# Reviewing a minibinder interface on a HutD family protein

The target was a HutD family protein from Myxococcota, possibly a single domain of it, and the binder was a 69-residue miniprotein. Every structure and outcome described here was computed, and none was measured.

Target sequence: MRRLRSTDYRRMPWKNGGGTTTEIAIEPKEAGLAGERFLWRVSIADVASDGPFSRFEGYDRHIMLLEGAGMTLDAGAHGRFTLAPLVPQTFSGDWDVTGTLTAGAVRDFNLMVDRARASSTLEVVHIEQPMQLSVANEETCIAHILEGRLSEADASDTLILDSEAVLTPIGSTRLAIGRITRM

Starting design: SLLEKYKKKGKKRKLPGFTYISVRVPRSEMKKLKKEVKEELGTEVAIDKKKYDPKSKEVPVTIAEPDGN

Folding the sequences together gives this model.
Amino acid sequence: MRRLRSTDYRRMPWKNGGGTTTEIAIEPKEAGLAGERFLWRVSIADVASDGPFSRFEGYDRHIMLLEGAGMTLDAGAHGRFTLAPLVPQTFSGDWDVTGTLTAGAVRDFNLMVDRARASSTLEVVHIEQPMQLSVANEETCIAHILEGRLSEADASDTLILDSEAVLTPIGSTRLAIGRITRM
Amino acid sequence: SLLEKYKKKGKKRKLPGFTYISVRVPRSEMKKLKKEVKEELGTEVAIDKKKYDPKSKEVPVTIAEPDGN
Repeated sequence: MRRLRSTDYRRMPWKNGGGTTTEIAIEPKEAGLAGERFLWRVSIADVASDGPFSRFEGYDRHIMLLEGAGMTLDAGAHGRFTLAPLVPQTFSGDWDVTGTLTAGAVRDFNLMVDRARASSTLEVVHIEQPMQLSVANEETCIAHILEGRLSEADASDTLILDSEAVLTPIGSTRLAIGRITRM
Repeated sequence: SLLEKYKKKGKKRKLPGFTYISVRVPRSEMKKLKKEVKEELGTEVAIDKKKYDPKSKEVPVTIAEPDGN
């Protein structure tokens, strides 16, 4: 089990000035430095203006709204959907997507996974009692604390798990759970 | 700035989530460039190991520039 705190995250302003990516974790760690394809990446985007999404060809993308009034993703012939708070949506990194803000800046949570090497899910869970988190041999789970805290982690911390664990909430706690299953 | 100089000079390659700039940088400028890249882009200067020559006065590097959401 690896615990990451907000001070461990990498903040990267976009070249277009429209926002900032806070990279929580990337696998392998060196991929973002050397220009190699990552297996998966977890991040939070602060989006200040309307604009195009970056292309992530070959990647499955999971996105959900954390803060703000909302954002609509227009993927042309592939569809159009509006992000609601803490409701994950899935789309392809292959698509040309334009984001339009409903009213002012938003923050969104992102999980991206190389579809040739793994499958993935993103869900939100609300816990008030200890929760067993099962992790198979070829799986990695990412638990990000959205609200509340765990006995061993604070709000905005992230746990990266390659084996099962019990997550013990302190009070009412809400988690984003990403599950990555390697092929 | 050195970052702006090398963004203009370098060869650009687009990959998922980043624009990568490949350029050769004098060894004397590496410390300042590393500082600028960290402070302005939040990334790091990577040495291109395939092209590295310890006898050269210049270092082949890659700079990662984040694109967007």

In the starting model, binder Leu15, Tyr20 and Glu44 lay along the target's loop from Gly32 to Gly35, while binder Pro16 rested against target Phe56 and Tyr59. Binder Phe18, Thr43 and Pro66 gathered around target Met12, and Pro66 also made a backbone hydrogen bond with target Lys15. The binder's tail reached toward target Trp14 and Phe53.

## The second helix and the tail

Trial 1 combined Leu41→Phe, at the end of the binder's second helix, with Gly42→Met in the following loop. Leu41 had only grazed target Arg11, Met12 and Pro13, and Gly42 had lightly touched target Arg10, Arg11 and Met12. The result was a predicted loss, and the starting design remained the running best. The variant could not be placed reliably on the target. Added bulk or the loss of glycine's backbone freedom may have been responsible, but the two mutations could not be separated.

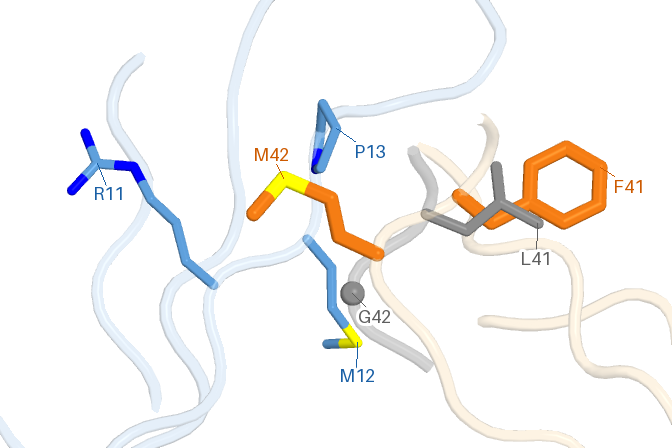
Leu41→Phe and Gly42→Met near target Arg11, Met12 and Pro13, with old side chains in gray, new ones in orange and target residues in blue. Dashes in these pictures mark polar contacts in a single prediction; the text counts only contacts that most of the models share.

Trial 2 reversed a charge on the same helix with Glu40→Lys, where the glutamate had just brushed target Pro13. The modelled interface was essentially unchanged, and the mutation was not kept. Lysine made the same faint contact, suggesting that charge mattered little at this edge.

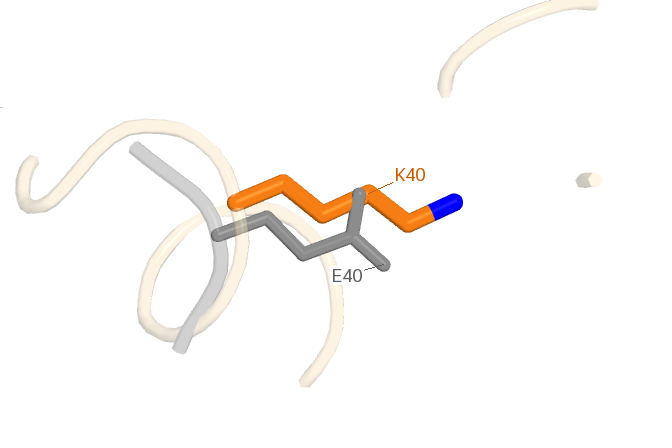
Glu40→Lys, with no target residue near enough to be drawn.

Trial 3 made Asn69→Leu at the binder's C-terminus. The asparagine had nestled against target Trp14 and Phe53 and hydrogen-bonded to target Asp108, while its backbone bonded to target Ser54 and Arg61. The modelled interface deteriorated, and the mutation was dropped. No dependable binding pose emerged. Leucine is similar in size but has no side-chain amide, so this partly aromatic site probably also needed a polar partner.

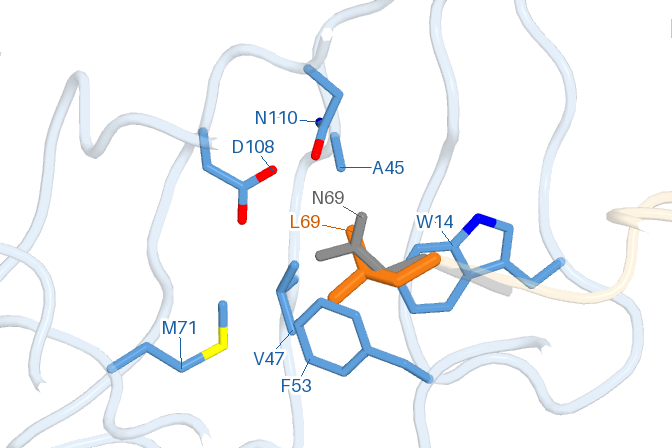
Asn69→Leu among target residues including Trp14, Phe53, Asp108 and Asn110.

Trial 4 tested Leu41→Met, replacing the helix residue that skimmed target Arg11, Met12 and Pro13. The prediction held about level, so leucine stayed. Methionine skimmed the same residues, as might be expected when one hydrophobic side chain replaces another at a peripheral site.

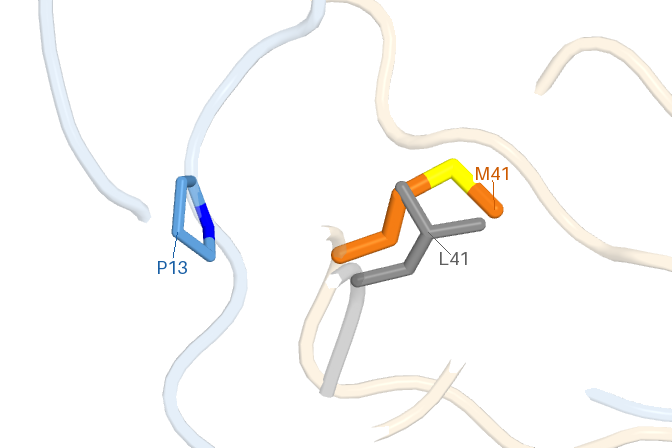
Leu41→Met beside target Pro13.

## Along the target's Glu30 to Arg37 loop

Trial 5 paired Leu15→Tyr, in the binder's first strand, with Glu44→Lys, in the loop after its second helix. The old residues had leaned on target Gly35 and Leu33, respectively. The pair brought a predicted gain and became the running best. Both contacts survived, while Tyr15 added a hydrogen bond to the backbone of target Gly35 and Lys44 formed a salt bridge with target Glu30. Binder Phe18, Gly42 and Ala46 also picked up contacts with target Leu33, Arg10 and Ala34, respectively. A hydroxyl suits exposed backbone and a positive charge suits a nearby acid, but neither mutation was tested alone.

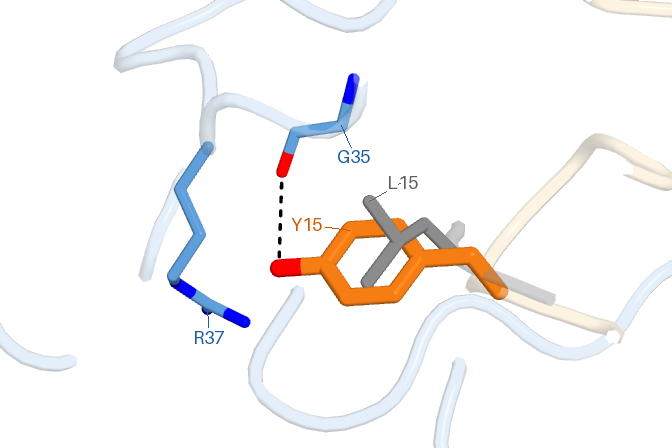
Leu15→Tyr beside target Gly35 and Arg37.

Trial 6 introduced Pro16→Leu in the loop after the binder's first strand, where proline now touched only target Phe56. The modelled interface improved, and the mutation was carried forward. Leucine reached target Arg37 and Tyr59 as well as Phe56, although binder Phe18 lost touch with target Leu33 and binder Thr19 lost its hydrogen bond to target Lys15. The longer, branched side chain probably better filled the space between the aromatic rings and the arginine's aliphatic stem.

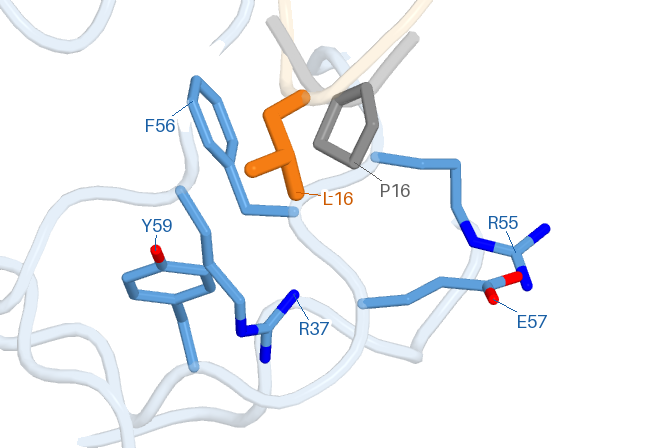
Pro16→Leu near target Arg37, Phe56 and Tyr59.

Trial 7 placed Tyr20→Pro in the binder's second strand. The tyrosine had lain against target Gly35 and hydrogen-bonded to the backbone of target Gly32. A large predicted loss followed, and tyrosine was retained. Proline made no lasting contact with the target, and binder Phe18 and Pro66 slipped away from target Met12 and Trp14, respectively. Besides removing the ring and hydroxyl, the mutation may have distorted the strand, because proline has no backbone NH for sheet pairing.

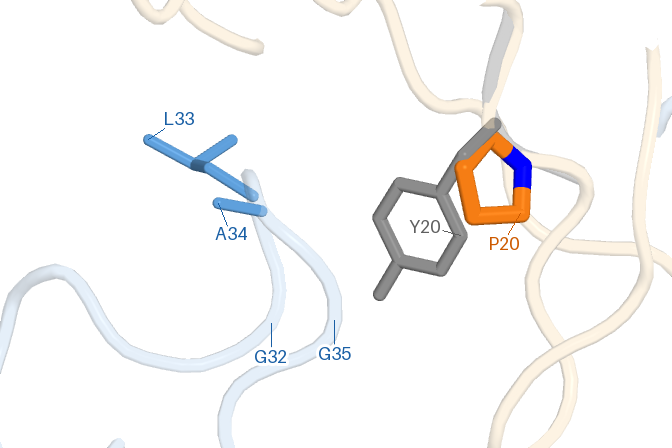
Tyr20→Pro opposite target Gly32, Leu33, Ala34 and Gly35.

## Around target Met12 and Phe56

Trial 8 joined Arg13→Lys, in the binder's first strand, with Leu41→Asn. Arg13 had no persistent target contact, and Leu41 sat loosely by target Arg11, Met12 and Pro13. The pair gave a predicted loss and was set aside. Lys13 stayed clear of the target, and Asn41 brushed only target Arg11 and Pro13. Binder Thr43 left target Met12 and Leu33, while binder Lys44 traded its Glu30 salt bridge for contacts with target Arg10 and Met12. A polar residue at 41 may have unsettled the adjoining loop, though a contribution from Lys13 could not be excluded.

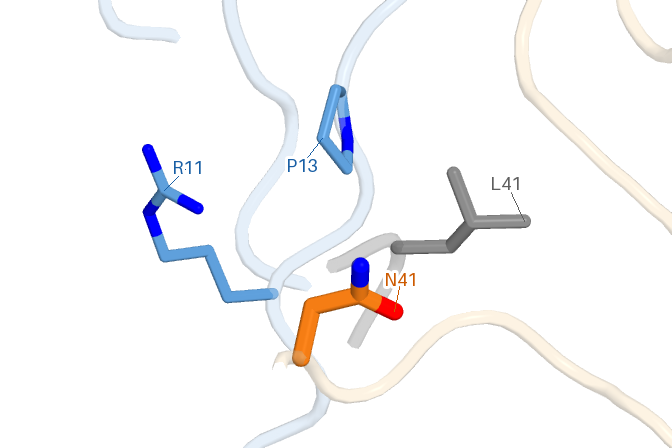
Leu41→Asn near target Arg11 and Pro13, with the old binder superimposed on the new pose.

Trial 9 tried Leu16→Tyr, where the leucine sat against target Arg37, Phe56 and Tyr59. The modelled interface deteriorated sharply, leaving the running best in place. Tyrosine kept those neighbours and even added a hydrogen bond to target Arg37, so the contacts did not explain the result. A large, rigid ring may have been harder to accommodate.

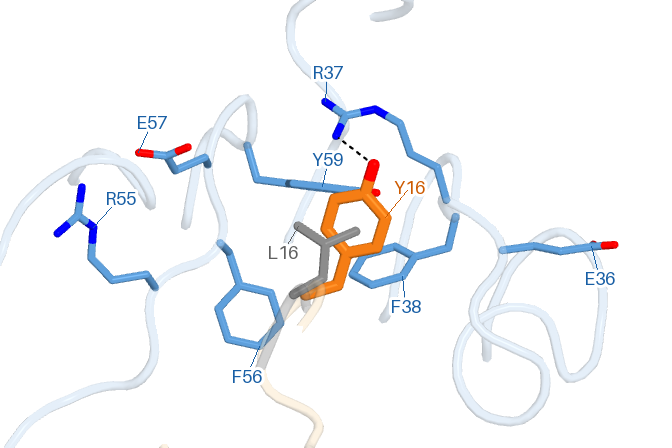
Leu16→Tyr amid target residues including Arg37, Phe38, Phe56 and Tyr59.

Trial 10 made Leu16→Tyr together with Phe18→Tyr in the binder's second strand. Leu16 had contacted target Arg37, Phe56 and Tyr59, and Phe18 had contacted target Met12. This was a predicted loss, though smaller than in trial 9, and neither mutation was kept. Tyr16 again bonded to target Arg37 but no longer touched Phe56. Tyr18 left target Met12 to rest on Gly32 and hydrogen-bond to target Arg41. It may have partly offset the cost of Tyr16, but its value alongside Leu16 remained untested.

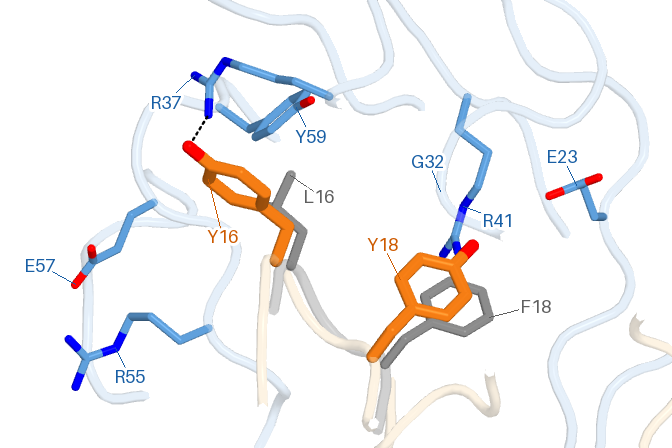
Leu16→Tyr and Phe18→Tyr with target residues including Gly32, Arg37, Arg41 and Tyr59.

Trial 11 made Thr43→Asp in the loop after the binder's second helix, where threonine lay against target Met12 and Leu33. The modelled interface deteriorated, so threonine stayed. Aspartate only grazed target Leu33. The salt bridge from binder Lys44 to target Glu30 disappeared, as did backbone hydrogen bonds from binder Gly42 to target Arg10 and binder Gly17 to target Arg55. A carboxylate was probably a poor match for these hydrophobic neighbours.

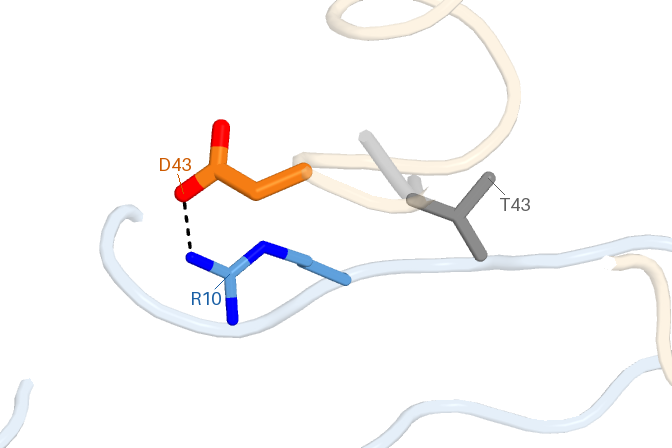
Thr43→Asp near target Arg10, with the old binder superimposed on the new pose.

## The third strand, the N-terminus and the Phe56 site

Trial 12 introduced Pro66→Asn in the binder's third strand. Proline had touched target Met12 and Trp14 and shared a backbone hydrogen bond with target Lys15. The mutation produced a predicted gain and joined the running best. Asparagine kept the Met12 contact and the backbone bond but left Trp14, and binder Phe18 regained target Leu33. Other contacts lapsed, including hydrogen bonds to target Asn16 and Arg55, so contacts alone did not account for the gain. Relief from proline's backbone constraint may have let the strand settle better.

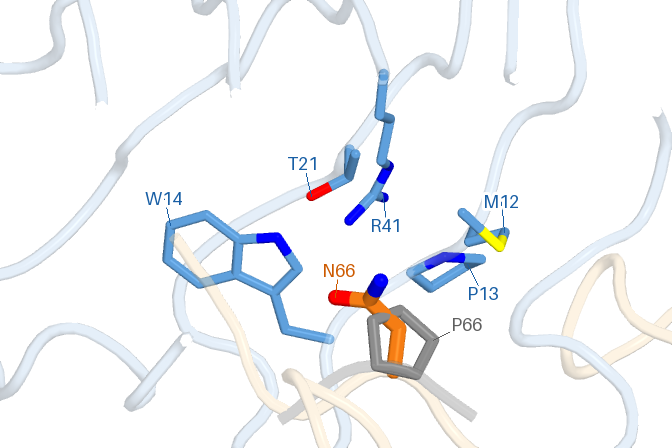
Pro66→Asn near target Met12, Pro13, Trp14, Thr21 and Arg41.

Trial 13 tested Ser1→Asn at the binder's N-terminus, which had no stable contact with the target. There was no appreciable predicted change, and serine was kept. Asparagine also stayed off the interface, consistent with a position of little influence. Elsewhere, binder Ala46 left target Ala34, and binder Lys44 moved away from the like charge of target Arg10.

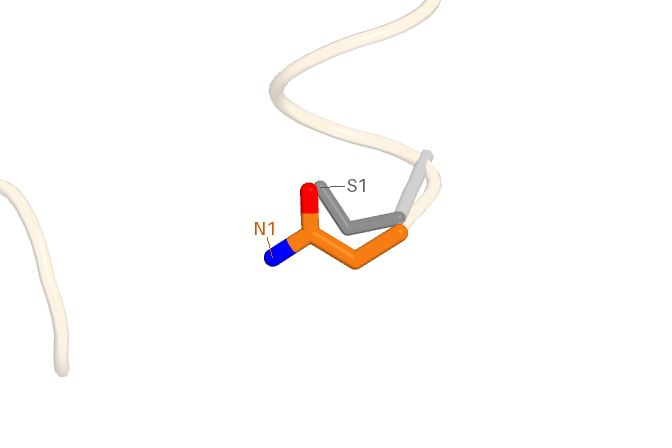
Ser1→Asn, with no target residue within drawing range.

Trial 14 made Leu16→Phe, replacing the leucine that met target Arg37, Phe56 and Tyr59. The outcome was a large predicted loss, and leucine remained. Phenylalanine touched the same residues, which left the contacts uninformative. Since tyrosine had fared similarly, the ring's size or shape was a likelier cause than its hydroxyl.

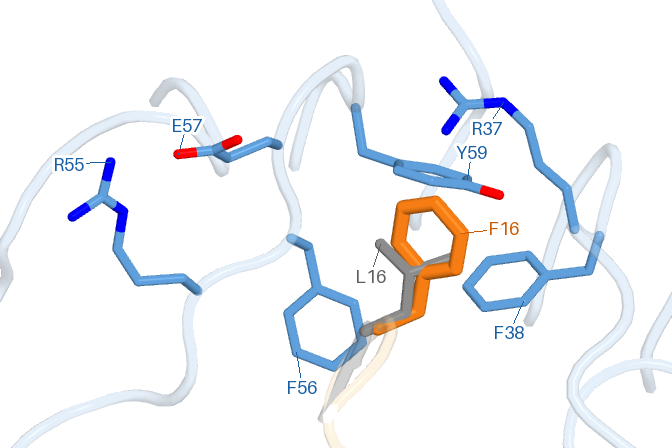
Leu16→Phe amid target residues including Arg37, Phe38, Phe56 and Tyr59.

Trial 15 tried Asn66→His, where asparagine contacted target Met12 and bonded through its backbone to target Lys15. The modelled interface was about as good as before, and the running best stood. Histidine preserved both interactions, reached target Trp14 and Thr21, and hydrogen-bonded to target Arg41, while binder Ala46 lost target Ala34. The extra contacts brought no evident benefit, which fitted the idea that removing proline mattered more than the choice of replacement.

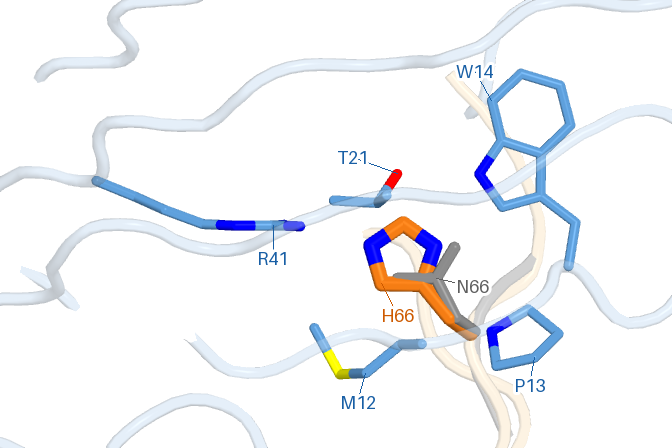
Asn66→His near target Met12, Pro13, Trp14, Thr21 and Arg41.

## The complex as a whole

The best design overall came from trial 12 and carried Leu15→Tyr, Pro16→Leu, Glu44→Lys and Pro66→Asn. Its interface was confidently modelled and represented a large predicted gain over the start.

Final design: SLLEKYKKKGKKRKYLGFTYISVRVPRSEMKKLKKEVKEELGTKVAIDKKKYDPKSKEVPVTIAENDGN

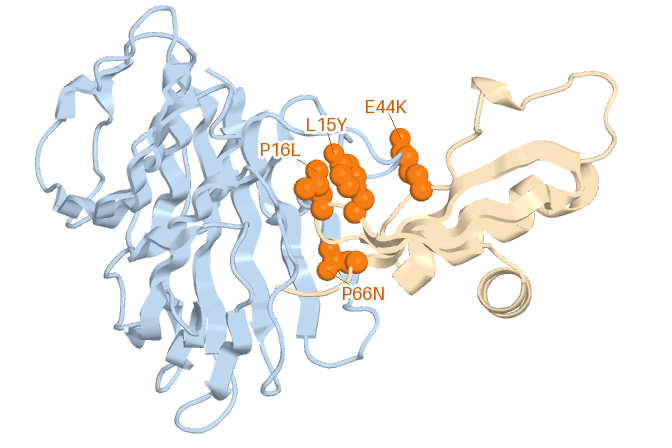
The final complex, with the target in pale blue, the binder in pale orange and side chains that differ from the start as orange spheres.

## What this target wants

The predictions favored leucine at binder position 16, against target Arg37, Phe56 and Tyr59, over both proline and aromatic rings. Along the target's Glu30 to Gly35 stretch, they favored keeping binder Tyr20 for its ring and backbone-binding hydroxyl, and adding Tyr15 and Lys44, which were supported only as a pair. Binder Phe18 and Thr43 covered target Met12 and Leu33. At position 66, asparagine or histidine served about equally while preserving the backbone bond to target Lys15. At the tail, the models preferred a polar Asn69 that could bond to target Asp108.

The predictions argued against aromatics at binder position 16, proline at 20 or 66, aspartate at 43 and leucine at 69. More tentatively, they favored keeping leucine or methionine at 41 and glycine at 42. Additional contacts or hydrogen bonds did not by themselves signal better predicted binding.